A nanobody interface on the adapter protein ClpS

A surface that mixes hydrophobic and charged groups poses a double problem: a binder must cover the nonpolar side chains without leaving the polar groups deprived of both water and a partner. The site considered here, on the ATP-dependent Clp protease adapter protein ClpS from the Rhizobium/Agrobacterium group, is such a surface, formed by two helices and their adjoining loops. The binder is a 126-residue nanobody. All structures and mutational effects described here come from computation, not experiment.

Target sequence: MSDNGIALKPKTKSKPKLDRPKLYKVILFNDDYTPREFVVMILKAVFRMSEEVGYRVMMTAHKLGSSVVVVCTKDIAETKVKEAMDYAKEAGFPLMLTAEPEE

Starting nanobody sequence: EVQLVESGGGLVQPGGSLRLSCAASGFTFSKYNMYWVRQAPGKGLEWVAVILVIFGGTVYVDSVKGRFTISRDNAKKSLYLQMNSLRAEDTAVYYCARGRPPGLGAIGILAAIGYRGQGTLVTVSS

This is the structural model for those sequences.
């Protein structure tokens, strides 16, 4: 079971060794309103992609409906999703990303 | 106290160029996304271009890509639109617009605009 930050310890068993944090996928979703160059700009600025990689991720989302942007820890994934979506909202675009557990 | 004053509009022949300017006051200019929007006679507002705070990124509506360039000068608190290769369909009142305060943005380009100037008329005609 995940170690969800709870420190309760059974008296009869030692706490398991700390496992690696669960990984999360950051998923970019296609929409009909956000300009392609803005999507690539966000992928470069927030996710540190090159122009070429950002274009390919954007086009994957365009063609397939969504694309995995990165796999990282929960805190990092949620922070980057919020940052990307806040920039988009500030500009008036409905860009949608999620952070979802990788299983 | 927020003011946006556009200038540089006028009558120009197809294929010509114009440079629009917008003088901003009453807010910290460098903290806001800035837009050009336009309204053709009898039509609704259409966004044209935005210049973003993030890395100074620029985004254009497809119909003006390669012809129009948005820029800003934060020291002069000024926004510009260089319009080249003008076409009859570019005829409109052009408005300088400011985004909503940081953290208060809204989805939808028109909803994301917090303030708009009075506009400057551009007429592209033979």
């Amino acid at each position: 079971m995940s170690d969800n930050g709870i420190a309760l310890k059974p008296k009869t068993k030692s706490k398991p060794k700390l496992d690696r944090p669960k990984l999360y996928k950051v998923i970019l979703f296609n929409d009909d309103y956000t300009p392609r160059e803005f999507v690539v700009m966000i992928l470069k600025a927030v996710f540190r992609m090159s122009e070429e990689v950002g274009y390919r991720v954007m086009m994957t989302a365009h063609k397939l409906g969504s694309s995995v942007v990165v796999v990282c820890t929960k805190d990092i994934a949620e922070t980057k999703v919020k940052e990307a979506m806040d920039y988009a909202k500030e500009a008036g675009f409905p860009l949608m990303l999620t952070a979802e557990p990788e299983e | 106290e927020v003011q946006l004053v556009e200038s540089g509009g006028g009558l120009v022949q197809p294929g010509g160029s114009l440079r629009l300017s917008c003088a901003a006051s009453g807010f910290t200019f460098s903290k806001y996304n800035m837009y050009w929007v336009r309204q053709a006679p009898g039509k609704g507002l259409e966004w044209v271009a935005v210049i973003l705070v993030i890395f100074g990124g620029t985004v254009y509506v497809d119909s003006v890509k390669g012809r129009f360039t948005i820029s800003r000068d934060n020291a002069k608190k000024s926004l510009y639109l260089q319009m080249n290769s003008l076409r009859a369909e570019d005829t409109a009142v052009y408005y300088c617009a400011r985004g909503r305060p940081p953290g208060l943005g809204a989805i939808g380009i028109l909803a994301a605009i917090g303030y708009r100037g009075q506009g400057t008329l551009v007429t592209v005609s033979s």

Numbering is sequential along each chain and follows no antibody scheme. In the starting model, the nanobody's CDR2 residues Leu52, Ile54, Phe55 and Val59 cover a target patch that includes Pro35, Phe38, Met41, Ala45 and Tyr87. CDR1 and CDR3 form hydrogen bonds along the target segment from Lys89 to Gly92, and framework Lys65 pairs with target Glu37. Each trial mutates the best nanobody so far, called the baseline, and is judged against it.

Trial 1 puts arginine in place of Gly57, and predicted binding is greatly reduced. This CDR2 glycine only grazes target Met41, and the variant cannot be placed reliably on ClpS. The loop may lack room for a long, charged side chain, or may need a backbone shape that favors glycine.

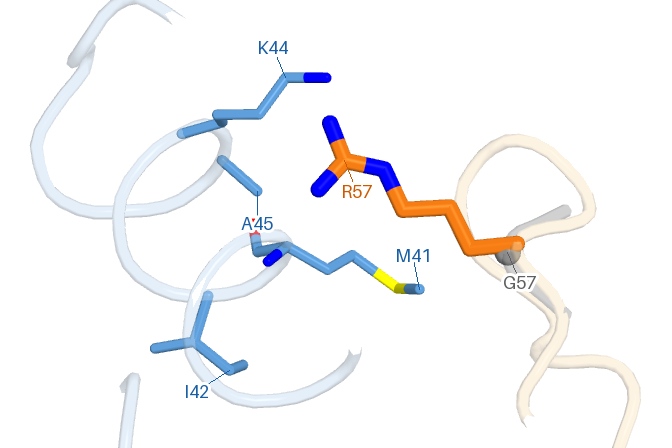
Arginine in place of Gly57, overlaid on the earlier pose, with the old residue gray, the new one orange and target Met41, Ile42, Lys44 and Ala45 blue. Throughout, dashed lines are the polar contacts of just the one model drawn; the description keeps to bonds found in a majority of the models.

With lysine in place of Asn33 and tyrosine in place of Ala106, trial 2 comes out far behind in the prediction. In the baseline, Asn33 hydrogen bonds to the backbone of target Glu90, and Ala106 pairs its main chain with that of target Lys89. No dependable complex emerges. Either larger residue could disturb these close approaches, but their effects cannot be separated.

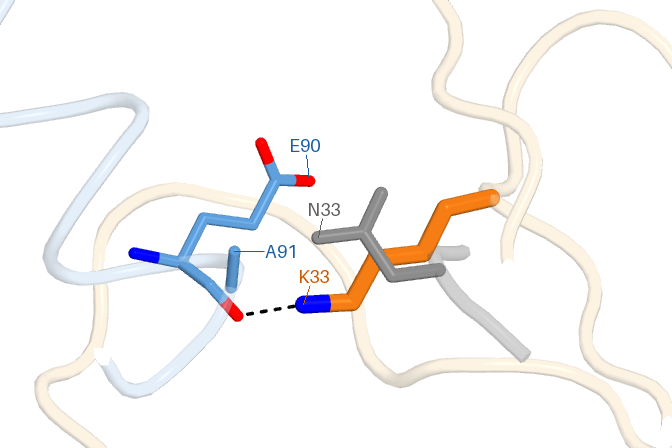
Lysine in place of Asn33, with target Glu90 and Ala91.

Trial 3 combines isoleucine in place of Tyr35 with threonine in place of Gly103, a pairing predicted to be severely damaging. Tyr35 ordinarily hydrogen bonds to the target backbone at Glu90 and Ala91, while the main chain of Gly103 bonds to that same glutamate. The variant's placement is uncertain. Isoleucine has no hydroxyl to offer, and threonine may also strain the CDR3 loop.

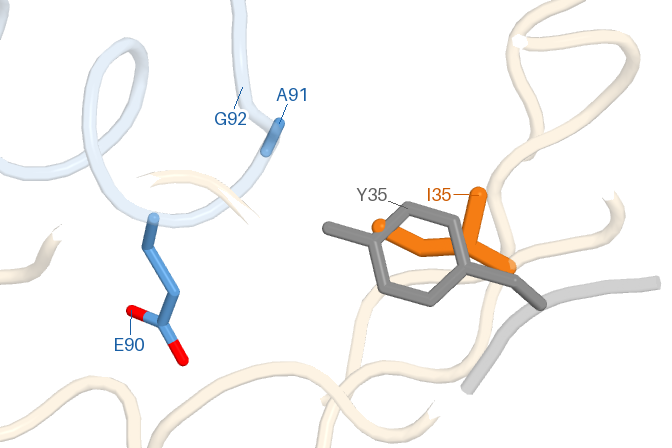
Isoleucine in place of Tyr35, with target Glu90, Ala91 and Gly92.

Trial 4 introduces leucine in place of Phe55 and glutamate in place of Leu104, and predicted binding is improved. Whereas the phenylalanine rests against target Ala45, the leucine also reaches Met41 and Lys44, suggesting that a branched aliphatic group fits this helix better. Neither residue at position 104 holds a persistent contact, although the added charge could matter at a distance. Both mutations enter the baseline.

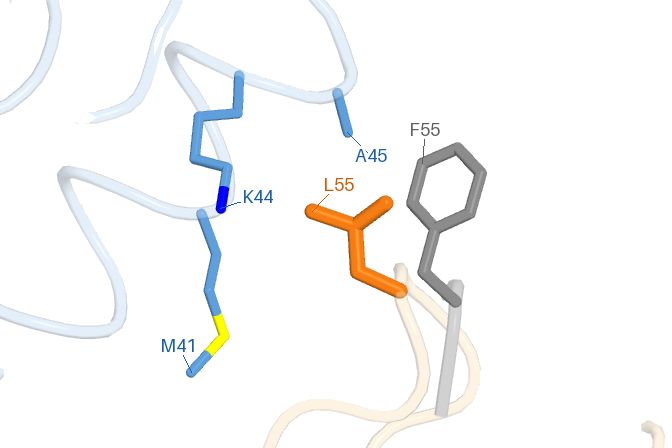
Leucine in place of Phe55, with target Met41, Lys44 and Ala45.

Isoleucine in place of Thr58, in trial 5, is predicted to be damaging. Both residues merely brush target Met41, so the contacts do not explain the difference. Threonine is retained.

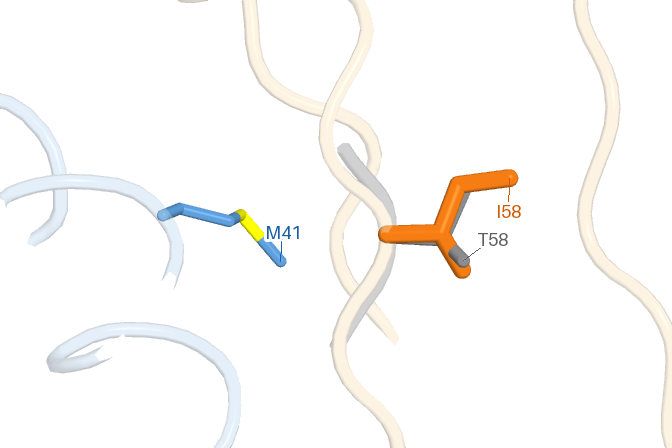
Isoleucine in place of Thr58, with target Met41.

In trial 6, lysine in place of Tyr35 and histidine in place of Pro102 sharply reduce predicted binding. The tyrosine bonds to the backbone of target Glu90 and Ala91, whereas the proline only skims Glu90. The variant finds no convincing orientation. A flexible, charged lysine is plausibly a poor substitute for a hydroxyl held on a rigid ring, though losing proline could also loosen CDR3.

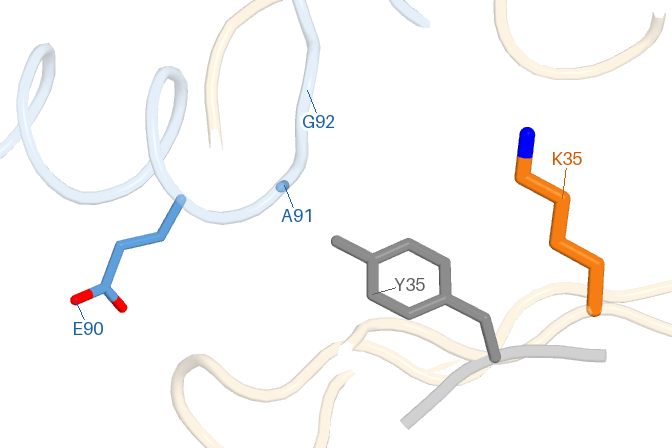
Lysine in place of Tyr35, with target Glu90, Ala91 and Gly92.

Trial 7 carries aspartate in place of Ala106 and leucine in place of Ile107, and it falls far behind in the prediction. The original residues supply a backbone hydrogen bond to target Lys89 and packing against target Pro94, respectively. The mutant complex is too uncertain to interpret, but a charge beside the paired backbones or a change in side-chain branching might upset the fit.

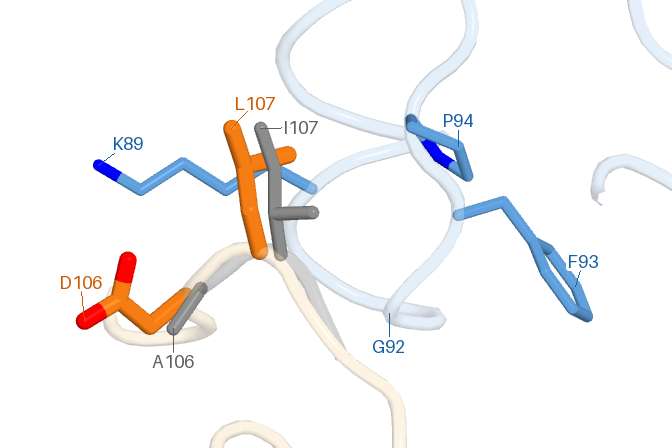
Aspartate in place of Ala106 and leucine in place of Ile107, with target Lys89, Gly92, Phe93 and Pro94.

Tryptophan in place of Gly105, the mutation of trial 8, is predicted to be highly damaging. The glycine lies at the edge of contact with target Lys89 and Glu90, and the variant has no well-defined binding mode. Glycine's value here probably lies in its small size or its backbone freedom.

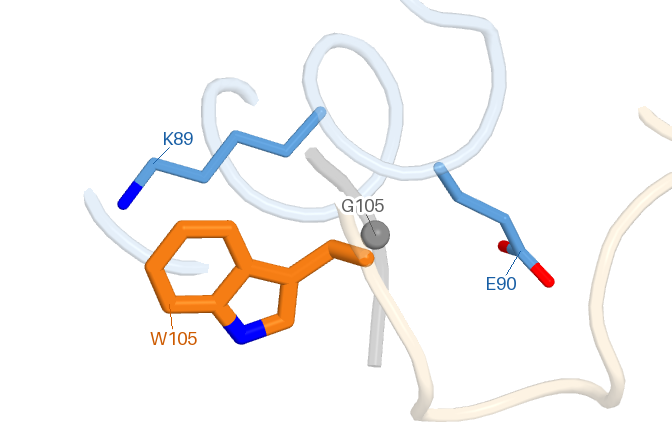
Tryptophan in place of Gly105, with target Lys89 and Glu90.

Trial 9 puts threonine in place of Ile54 and comes out ahead in the prediction. Isoleucine lies against target Ile42, Ala45 and Tyr87, of which threonine keeps only Tyr87. However, nanobody Leu55 leaves target Lys44 and Ala45 and gains Phe38, while framework Trp47 now meets target Pro35 and Phe93. The smaller residue appears to let the nanobody settle differently on the hydrophobic patch. Thr54 is carried forward.

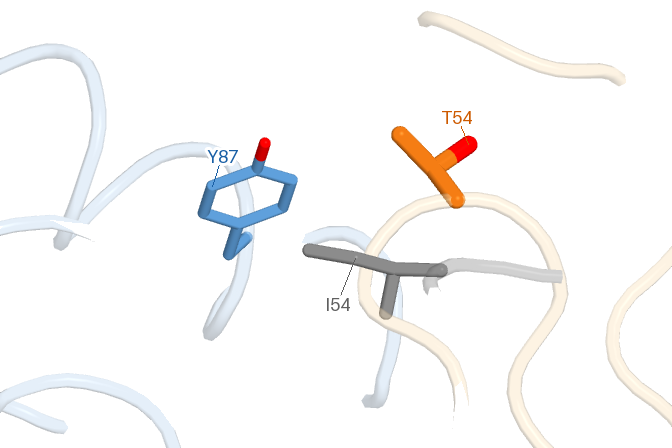
Threonine in place of Ile54, with target Tyr87 and the earlier nanobody overlaid on the new pose.

Trial 10 pairs lysine in place of Tyr35 with isoleucine in place of Val59, and predicted binding is much reduced. In this baseline Tyr35 bonds to the backbone of target Ala91, and Val59 sits against target Pro35, Phe38 and Met41. No reliable arrangement is obtained. The loss of tyrosine may suffice to explain this, leaving open whether position 59 accepts a larger residue.

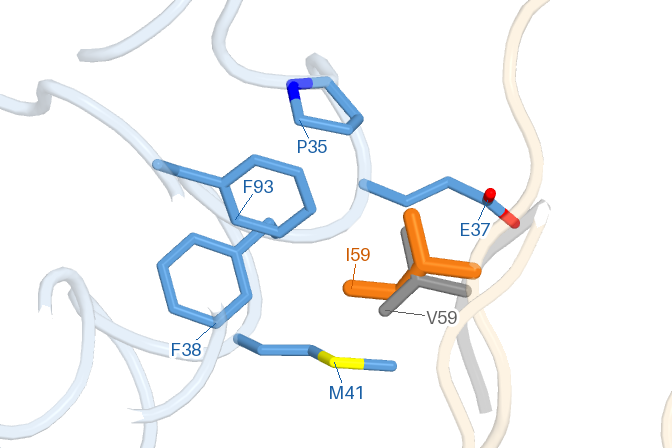
Isoleucine in place of Val59, with target Pro35, Glu37, Phe38, Met41 and Phe93.

Phenylalanine in place of Gly57 and alanine in place of Gly105 leave trial 11 far behind in the prediction. Gly57 lightly touches target Met41, as Gly105 does target Lys89 and Glu90, and the variant cannot be positioned with confidence. The result agrees with trials 1 and 8 in suggesting tight or glycine-dependent turns, without showing that alanine alone is harmful.

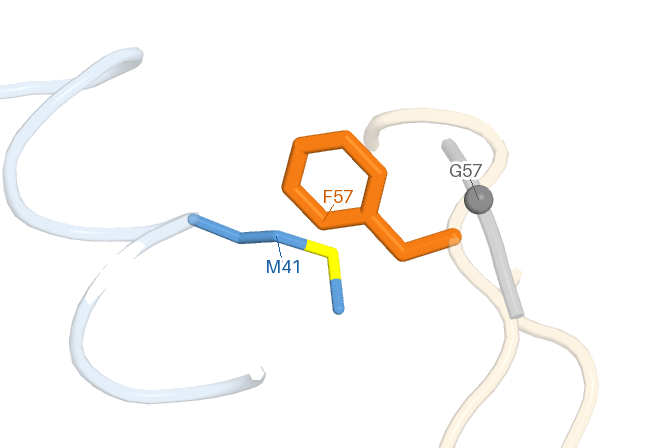
Phenylalanine in place of Gly57, with target Met41.

In trial 12, proline in place of Leu55 and isoleucine in place of Pro102 are predicted to be strongly damaging. Position 55 keeps target Met41 and Tyr87 but exchanges Phe38 for Ala45, and nanobody Leu52 gains contact with Met41. Position 102 remains marginal to target Glu90. Poorer coverage of Phe38 is a possible cause, as are the altered backbone constraints in both loops.

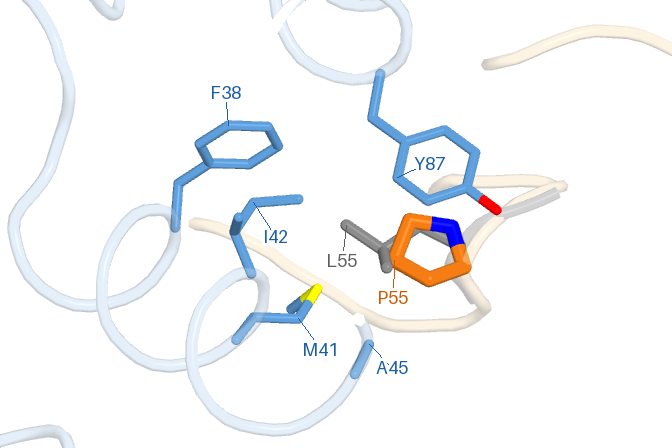
Proline in place of Leu55, with target Phe38, Met41, Ile42, Ala45 and Tyr87.

Trial 13 combines arginine in place of Thr54 with leucine in place of Gly108, a pairing predicted to be advantageous. Arginine preserves the packing against target Tyr87 and adds a salt bridge to Glu90, as suits a hydrocarbon stem with a cationic tip. Position 108 loses its backbone hydrogen bond to target Gly92, while the main chain of nanobody Tyr60 gains one to target Glu37. The salt bridge is an attractive explanation, but neither mutation is tested alone. Both join the baseline.

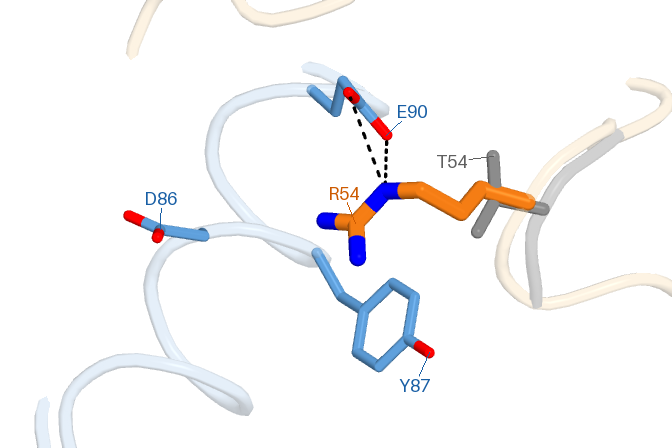
Arginine in place of Thr54, with target Asp86, Tyr87 and Glu90.

With valine in place of Tyr35 and glutamine in place of Ala106, predicted binding is greatly reduced in trial 14. Neither new residue stays in contact, so their positions no longer bond to the target backbone from Lys89 to Ala91. Nanobody Gly103 and Ile109 also lose their hydrogen bonds to target Glu90 and Gly92, and Ile107 leaves target Pro94. These wider losses suggest that the contacts along this segment support one another.

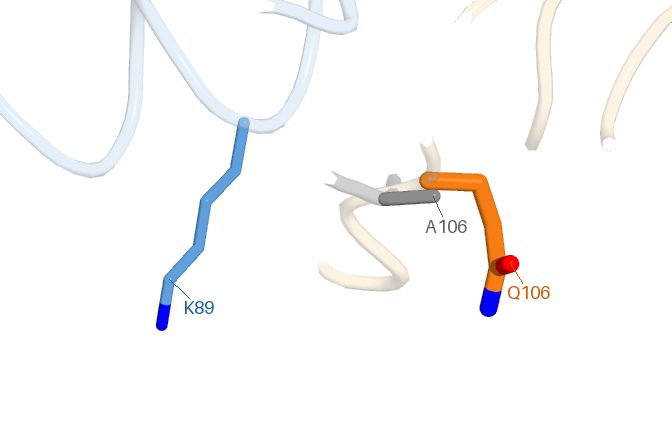
Glutamine in place of Ala106, with target Lys89.

Tyrosine in place of Ile107, in trial 15, is predicted to be tolerated, with little net change. The ring maintains the packing against target Pro94 and extends to Lys89. There seems to be room for an aromatic group, but the extra contact brings no clear benefit, and the baseline keeps isoleucine.

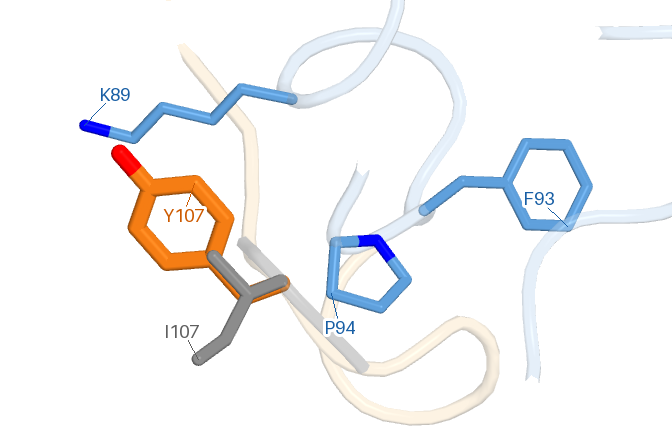
Tyrosine in place of Ile107, with target Lys89, Phe93 and Pro94.

Trial 16 introduces arginine in place of both Leu55 and Pro102, and comes out far behind in the prediction. Leu55 by now nestles among target Phe38, Met41, Ile42 and Tyr87, while Pro102 just reaches target Glu90. The variant yields no trustworthy geometry. Burying a charge in that hydrophobic cluster is likely to be costly, although the CDR3 mutation may contribute.

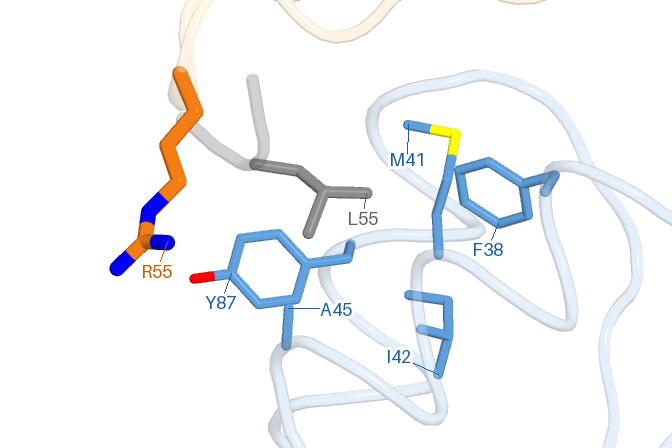
Arginine in place of Leu55, overlaid on the earlier pose, with target Phe38, Met41, Ile42, Ala45 and Tyr87.

Trial 17 puts arginine in place of Glu104, and predicted binding is reduced. Glutamate has only glancing contact with target Lys89 and Glu90, and arginine with Glu90 alone. Such slight contacts explain little, though a negative charge may be more compatible with the nearby lysine. Glu104 stays.

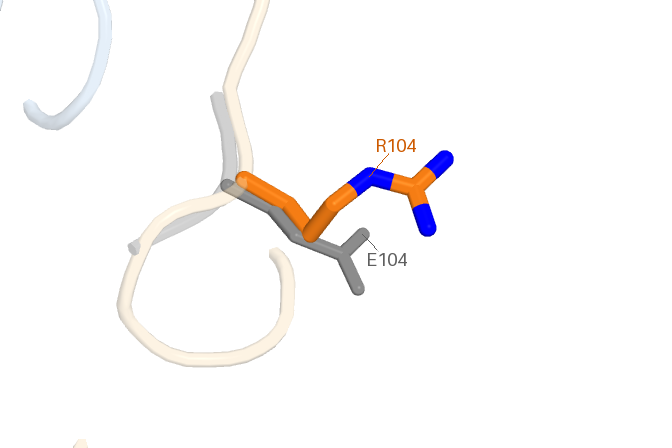
Arginine in place of Glu104, with no target residue near enough to be drawn.

In trial 18, lysine in place of Arg54 and arginine in place of Gly56 leave predicted binding essentially unchanged. Lysine retains the packing on target Tyr87 and the salt bridge to Glu90, and also lies against that glutamate, suggesting that either cation can serve. Position 56 gives up its faint contact with target Met41, nanobody Val59 loses its packing there, and nanobody Asn33 no longer bonds to the Glu90 backbone. Neither mutation is adopted.

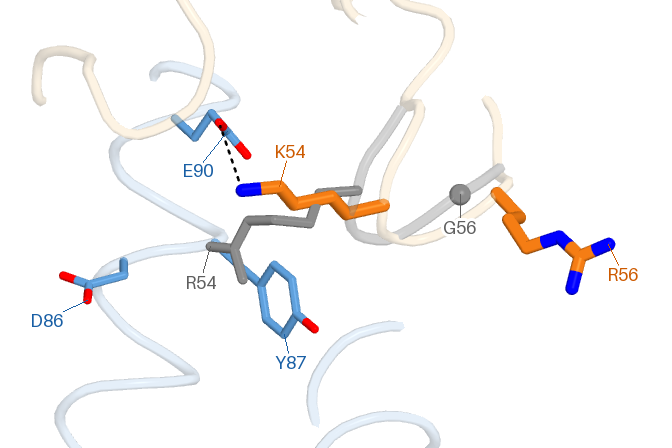
Lysine in place of Arg54 and arginine in place of Gly56, with target Asp86, Tyr87 and Glu90.

The best design overall is that of trial 13, which differs from the start by Arg54, Leu55, Glu104 and Leu108. It comes out far ahead of the starting nanobody in the prediction, and its interface is modelled with confidence.

Final nanobody sequence: EVQLVESGGGLVQPGGSLRLSCAASGFTFSKYNMYWVRQAPGKGLEWVAVILVRLGGTVYVDSVKGRFTISRDNAKKSLYLQMNSLRAEDTAVYYCARGRPPGEGAILILAAIGYRGQGTLVTVSS

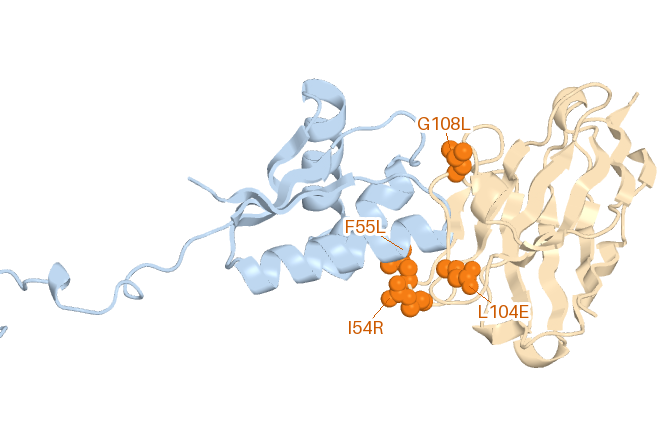
The final complex, with ClpS pale blue, the nanobody pale orange and the side chains that differ from the start as orange spheres.

Taken together, the predictions favor a binder that covers the hydrophobic patch around target Phe38 and Met41 with aliphatic side chains, here Leu52, Leu55 and Val59, supported by Trp47 against target Pro35 and Phe93. They favor positive charge at the acidic margins, with arginine or lysine at position 54 facing target Glu90 and Lys65 facing target Glu37. Along the target segment from Lys89 to Gly92, the preferred design keeps the side-chain hydrogen bonds of Tyr35 and Asn33 and the backbone bonds of Gly103, Ala106 and Ile109. Either isoleucine or tyrosine at position 107 can cover target Pro94.

The predictions argue most directly against bulky replacements for nanobody Gly57 and Gly105, isoleucine at position 58 and arginine at position 104. On the less decisive evidence of paired mutations, they also disfavor proline or arginine at position 55 and the replacement of Tyr35, Pro102 or Ala106. What they favor is nonpolar coverage of the patch, complementary charge at its rim, and compact loops that can lie close to the target backbone.